# Fitting an antibody Fv to a HigA antidote protein

The target is an addiction module antidote protein of the HigA family, from Alphaproteobacteria.

Target sequence: MTHPGIMVREQCIAKNGLTVTEAARILCVDRQTLSNLLNARSGMSPEMAVRLEKVFGTPARDWMQRQLDYEYAQVMKRAKKIKVEPFAPPGQAQQGRGNA

Starting Fv, numbered sequentially along each chain: VH: EVQLLESGGGLVQPGGSLRLSCAASGFTLSEHEMSWVRQAPGKGLEWVSSIDRNRGSGYYADSVKGRFTISRDNSKNTLYLQMNSLRAEDTAVYYCARDEELPDDYDLVMDVWGQGTTVTVSS VL: QAVLTQPASLSASPGASASLTCTLRSGINVSDYSIYWYQQKPGSPPQYLLRYYSEAFKQQGSGVPSRFSGSKDASANAGILLISGLQSEDEADYYCMIEHTGIDVFGGGTKLTVL

All structures and binding effects described here are computed, not measured.

## CDR-H2 and the light-chain flank

The first variant carries VH D52E. The original aspartate lies against target Glu22, one negative charge beside another. The mutation is predicted to strengthen binding, and this variant becomes the parent, the design on which further mutations are made. Glu52 remains near Glu22, but also touches target Thr21 and forms a salt bridge with target Arg25, while VH Arg53 pairs with Glu22. The extra methylene probably lets the carboxylate reach a positive partner.

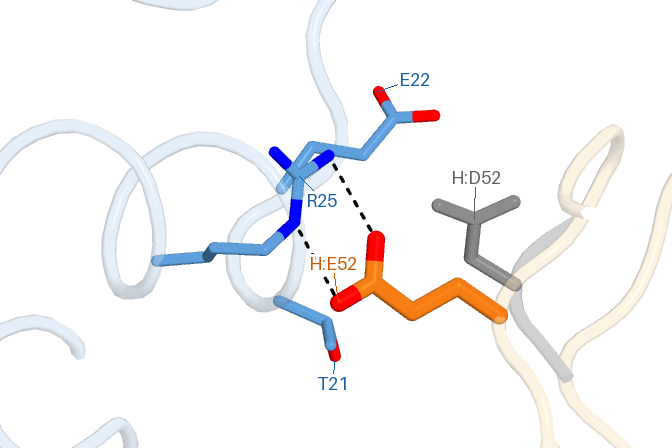
VH D52E beside target Thr21, Glu22 and Arg25, with the old side chain gray, the new one orange and target residues blue. Dashes in these pictures mark polar contacts in a single prediction; the text goes by what most predictions agree on, which may be fewer bonds.

VL D32Y and F57S come together. Asp32 hydrogen-bonds through its backbone to target Gln32 and Asn36, and Phe57 rests against target Asn39 and Arg41. The modelled interaction gets weaker, so the parent stays. The variant cannot be placed reliably on the target. Losing the phenyl ring may matter, but neither mutation is tested alone.

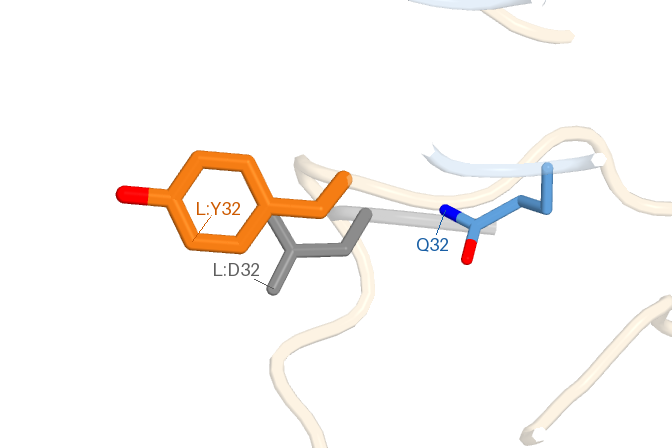
VL D32Y with target Gln32.

VH R55F replaces an arginine that has no lasting contact with the target. Predicted binding strengthens, and the mutation is kept. Phe55 lies against target Leu18 and Glu22, and neighboring VH Asn54 gains hydrogen bonds to target Gly17 and Glu22, although VH Arg53 loses its salt bridge. The ring likely settles the loop by covering nonpolar surface that the arginine leaves unused.

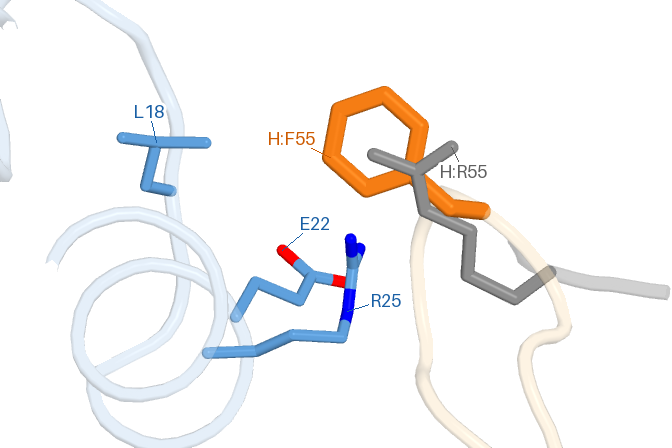
VH R55F with target Leu18, Glu22 and Arg25, the old binder overlaid on the new pose.

## CDR-L3 and the surrounding loops

VL T101G removes a side chain from a residue that only grazes target Asp30. The modelled interaction gets stronger, making this the new parent. Glycine has just as little contact. Elsewhere, the VL Ser34 backbone gains a hydrogen bond to target Gln32, and VH Tyr59 loses one to target Arg25. These contacts do not explain the gain, which may come from greater backbone freedom.

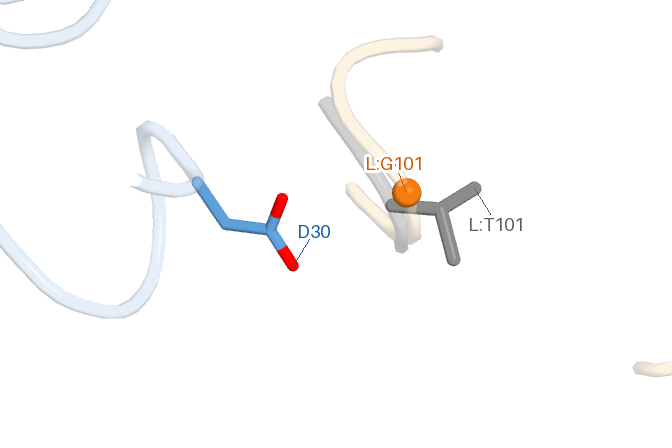
VL T101G near target Asp30.

Next door, VL H100Y changes a histidine that has no regular partner on the target. Predicted binding is essentially unchanged, and histidine stays. The tyrosine finds no partner either, which probably accounts for the indifference.

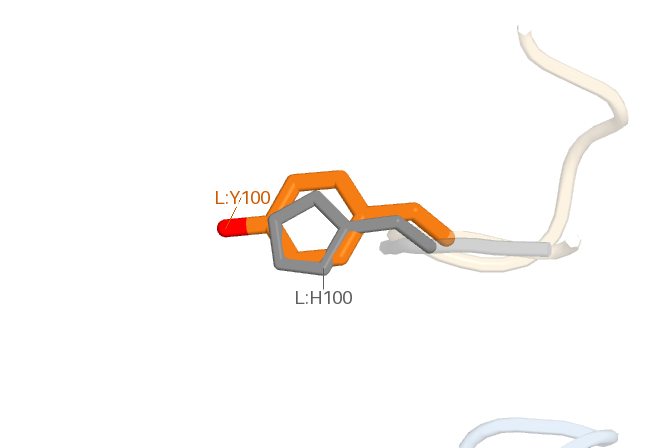
VL H100Y, with no target residue near enough to show.

Another variant combines VH N54F with VL F57Y. Asn54 hydrogen-bonds to the backbone of target Gly17 and to target Glu22, while Phe57 covers target Asn39 and Arg41. The pair is predicted to weaken binding greatly and is dropped. No dependable bound structure emerges. A bulky ring at VH 54 may crowd a polar site, though the added hydroxyl at VL 57 could also be responsible.

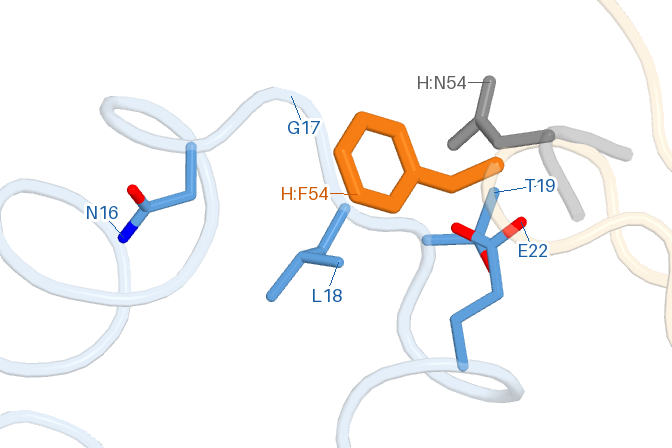
VH N54F among target Asn16, Gly17, Leu18, Thr19 and Glu22.

VL S34N alters a serine whose backbone hydrogen-bonds to target Gln32. The modelled interaction holds about level, and the parent is retained. Asn34 merely brushes target Arg41, while the VL Asp32 backbone picks up a bond to Gln32, apparently an even exchange.

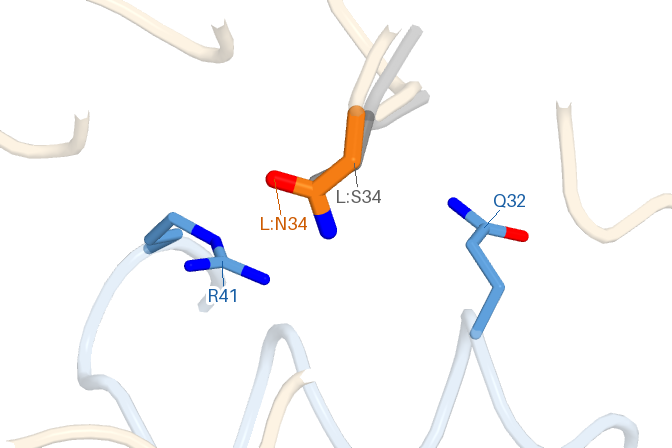
VL S34N with target Gln32 and Arg41.

## CDR-H3 and its neighbors

VH Y59L, E101H, Y106W and D107L are made at once. In the parent, Tyr59 touches target Thr21, and Glu101 pairs with target Arg31. Tyr106 nestles against target Arg9, Val20 and Leu38, while Asp107 bonds to target Ser35 and Arg41. Predicted binding becomes far weaker, and none is kept. With no trustworthy model of the complex, the cause is uncertain. Removing acids from a basic surface and enlarging the ring at VH 106 are both candidates.

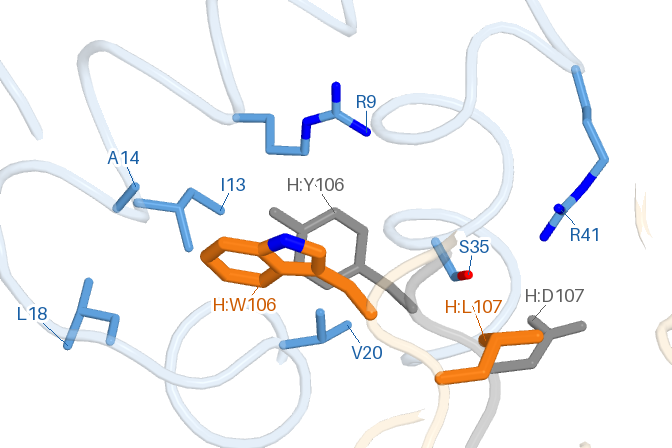
VH Y106W and D107L with target residues including Arg9, Val20, Ser35 and Arg41.

The next variant joins VH E52R, D104Y and Y106M to VL F57E. Glu52 pairs with target Arg25 and Asp104 skims target Asn39. Tyr106 occupies the patch around target Val20, and Phe57 meets target Asn39 and Arg41. The modelled interaction weakens sharply, leaving the parent in place. The new contacts cannot be assigned with confidence. Arg52 might repel Arg25, and two contacting rings disappear, but these effects cannot be separated.

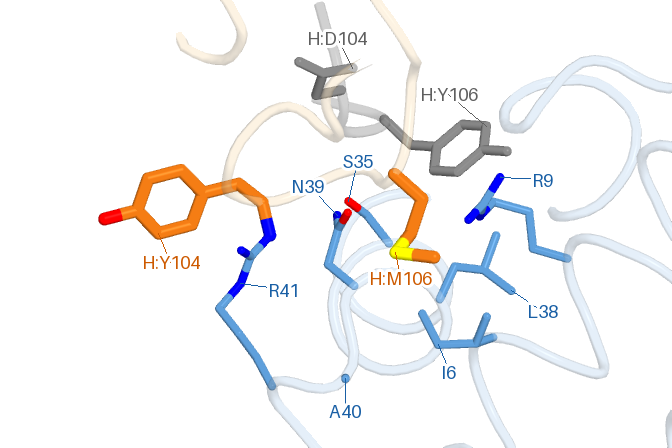
VH Y106M and D104Y with target residues including Arg9, Leu38, Asn39 and Arg41.

## The target surface from Gly17 to Gln32

VL Y33R, S34N, G102L and D104Y are introduced together. Tyr33 and Ser34 contact target Gln32, Gly102 only just reaches target Asp30, and Asp104 has no stable contact. The set is predicted to strengthen binding and passes into the parent. Leu102 now lies against target Ala24 and Arg25, Arg33 and Asn34 both touch Gln32, and Tyr104 remains unengaged. Leucine's new nonpolar contact with the helix is a plausible contributor, but the gain belongs to the group.

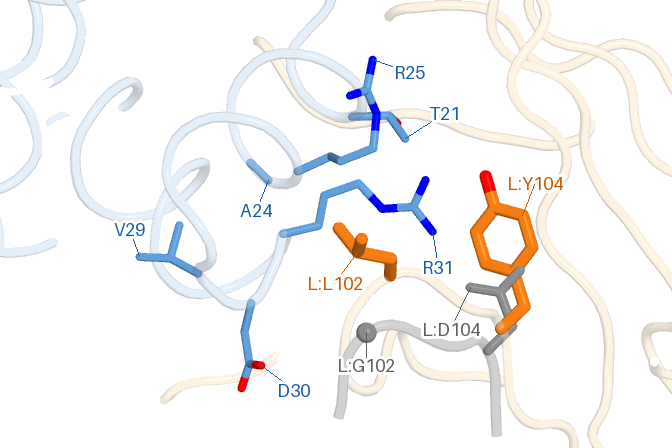
VL G102L and D104Y with target residues including Ala24, Arg25, Asp30 and Arg31.

VH E33D, E52N and R53N are then combined with the reversion VL Y104D. Glu33 hydrogen-bonds to target Thr19 and Thr21, Glu52 pairs with target Arg25, and Arg53 contacts target Gly17, Thr19 and Glu22. Tyr104 has no fixed partner. The modelled interaction gets much weaker, and the variant is discarded. Its placement is unresolved, but shortening three heavy-chain side chains at once could pull their polar network apart.

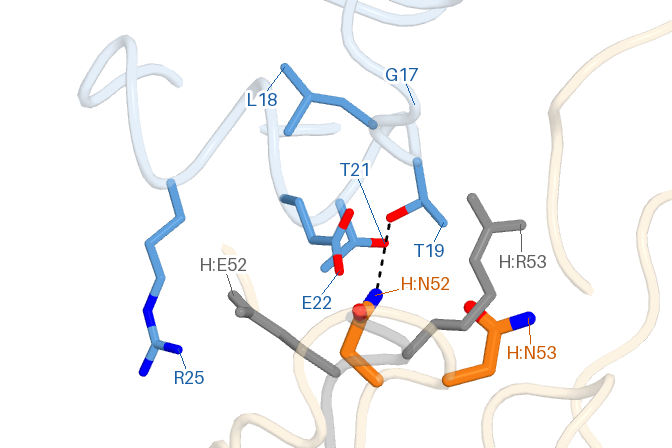
VH E52N and R53N with target residues including Gly17, Thr19, Glu22 and Arg25.

VL R33K exchanges the arginine lying against target Gln32 for another base. Predicted binding scarcely moves, so arginine remains. Lysine makes the same contact, suggesting that the guanidinium group is not needed here.

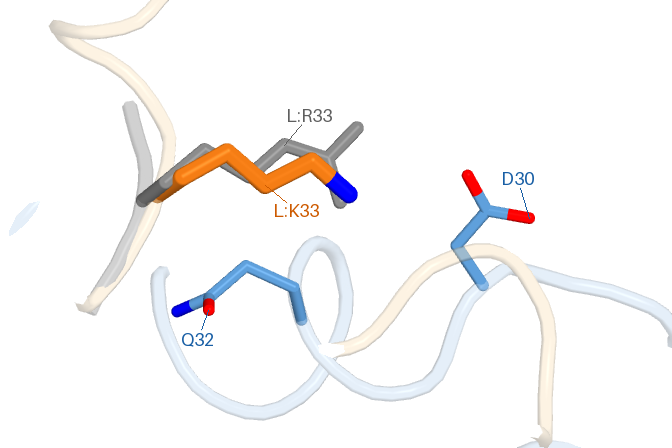
VL R33K near target Asp30 and Gln32.

VL E99D and I103G follow. Glu99 lies along target Arg31 and forms a salt bridge with it, whereas Ile103 makes no persistent contact. The modelled interaction gets stronger, and both mutations are carried forward. Asp99 keeps the salt bridge, and the Gly103 backbone gains a hydrogen bond to Arg31. VH Leu108 also comes to touch target Val20. A shorter acid and a more pliable loop may together fit more closely around the arginine.

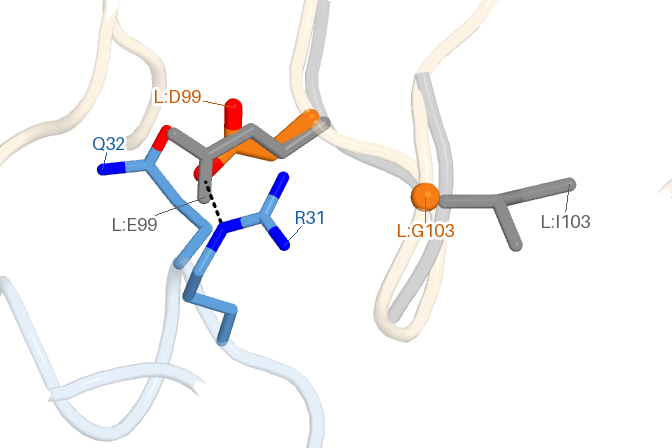
VL E99D and I103G with target Arg31 and Gln32.

## Polar contacts of the heavy chain

VH D107W replaces the aspartate that hydrogen-bonds to target Ser35 and forms a salt bridge with target Arg41. The mutation is predicted to weaken binding and is not kept. Tryptophan lies across target Ser35, Asn39 and Arg41 but makes neither bond. A large, mostly nonpolar ring probably suits this polar patch poorly.

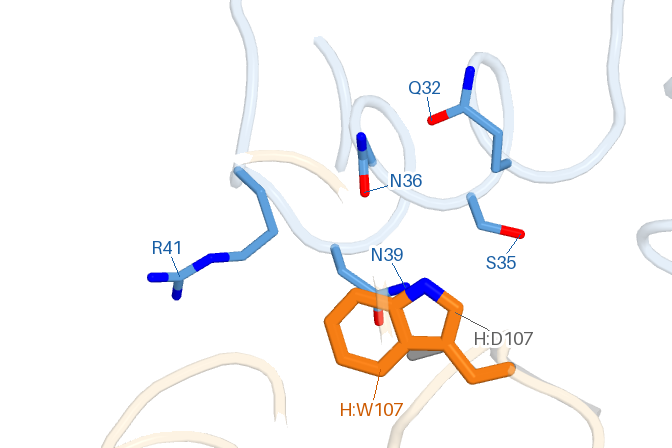
VH D107W with target residues including Ser35, Asn39 and Arg41.

VH N54D puts an acid in place of the amide bonded to target Gly17 and Glu22. The modelled interaction stays much the same, as does the parent. Asp54 loses regular contact with the target, but VH Arg53 pairs with Glu22, and VH Ser57 and Tyr59 hydrogen-bond to target Arg25. These gains may offset the loss.

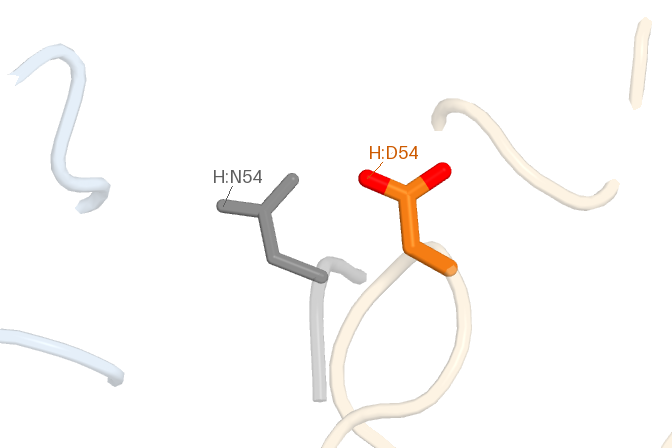
VH N54D, the old binder overlaid on the new pose, with no target residue near enough to show.

VH D107T again changes the partner of target Ser35 and Arg41. There is no appreciable shift in predicted binding, and aspartate is retained. Threonine makes only faint contact with Ser35 and forms no salt bridge. That bridge thus appears dispensable, which points to bulk as the likelier problem with tryptophan.

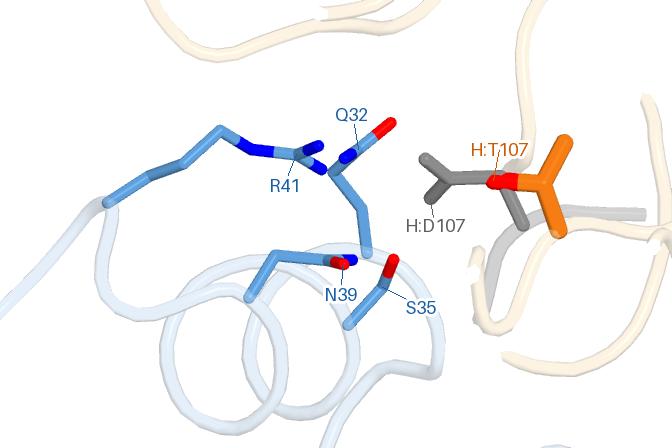
VH D107T with target Gln32, Ser35, Asn39 and Arg41.

## The whole interface

The best design carries VH D52E and R55F with VL Y33R, S34N, E99D, T101G, G102L, I103G and D104Y. It is predicted to bind far more strongly than the starting Fv, through a confidently modelled interface.

Final Fv: VH: EVQLLESGGGLVQPGGSLRLSCAASGFTLSEHEMSWVRQAPGKGLEWVSSIERNFGSGYYADSVKGRFTISRDNSKNTLYLQMNSLRAEDTAVYYCARDEELPDDYDLVMDVWGQGTTVTVSS VL: QAVLTQPASLSASPGASASLTCTLRSGINVSDRNIYWYQQKPGSPPQYLLRYYSEAFKQQGSGVPSRFSGSKDASANAGILLISGLQSEDEADYYCMIDHGLGYVFGGGTKLTVL

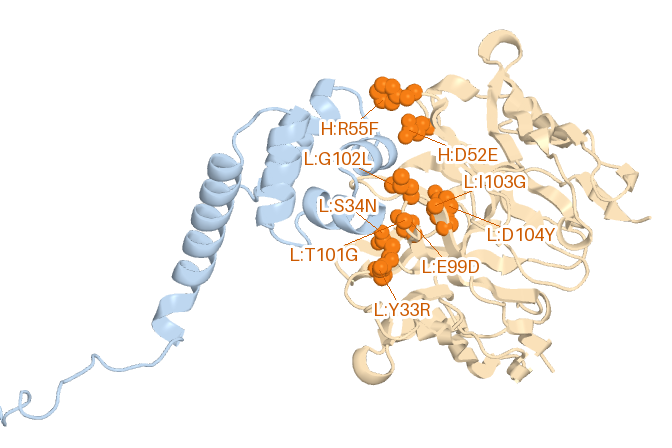
The final complex, with the target pale blue, the binder pale orange and the side chains that differ from the start as orange spheres.

Along the target stretch from Gly17 to Arg25, the predictions favor a glutamate at VH 52, long enough to reach Arg25, and a phenyl ring at VH 55 against Leu18. VH Glu33 and Arg53 supply hydrogen bonds there, and VL Leu102 adds nonpolar contact. Around target Arg31, they favor an acid at VL 99 and a glycine-rich CDR-L3 that offers backbone hydrogen bonds, although only T101G among that loop's retained mutations is tested alone.

Aromatic residues cover two further patches: VH Tyr106 meets target Arg9, Val20 and Leu38, and VL Phe57 meets target Asn39 and Arg41. Every variant altering either has weaker predicted binding, always alongside other mutations, so keeping them is prudent but not shown to be essential. The models tolerate lysine at VL 33, aspartate at VH 54 and threonine at VH 107. They disfavor tryptophan at VH 107 and the simultaneous replacement of several heavy-chain contact residues.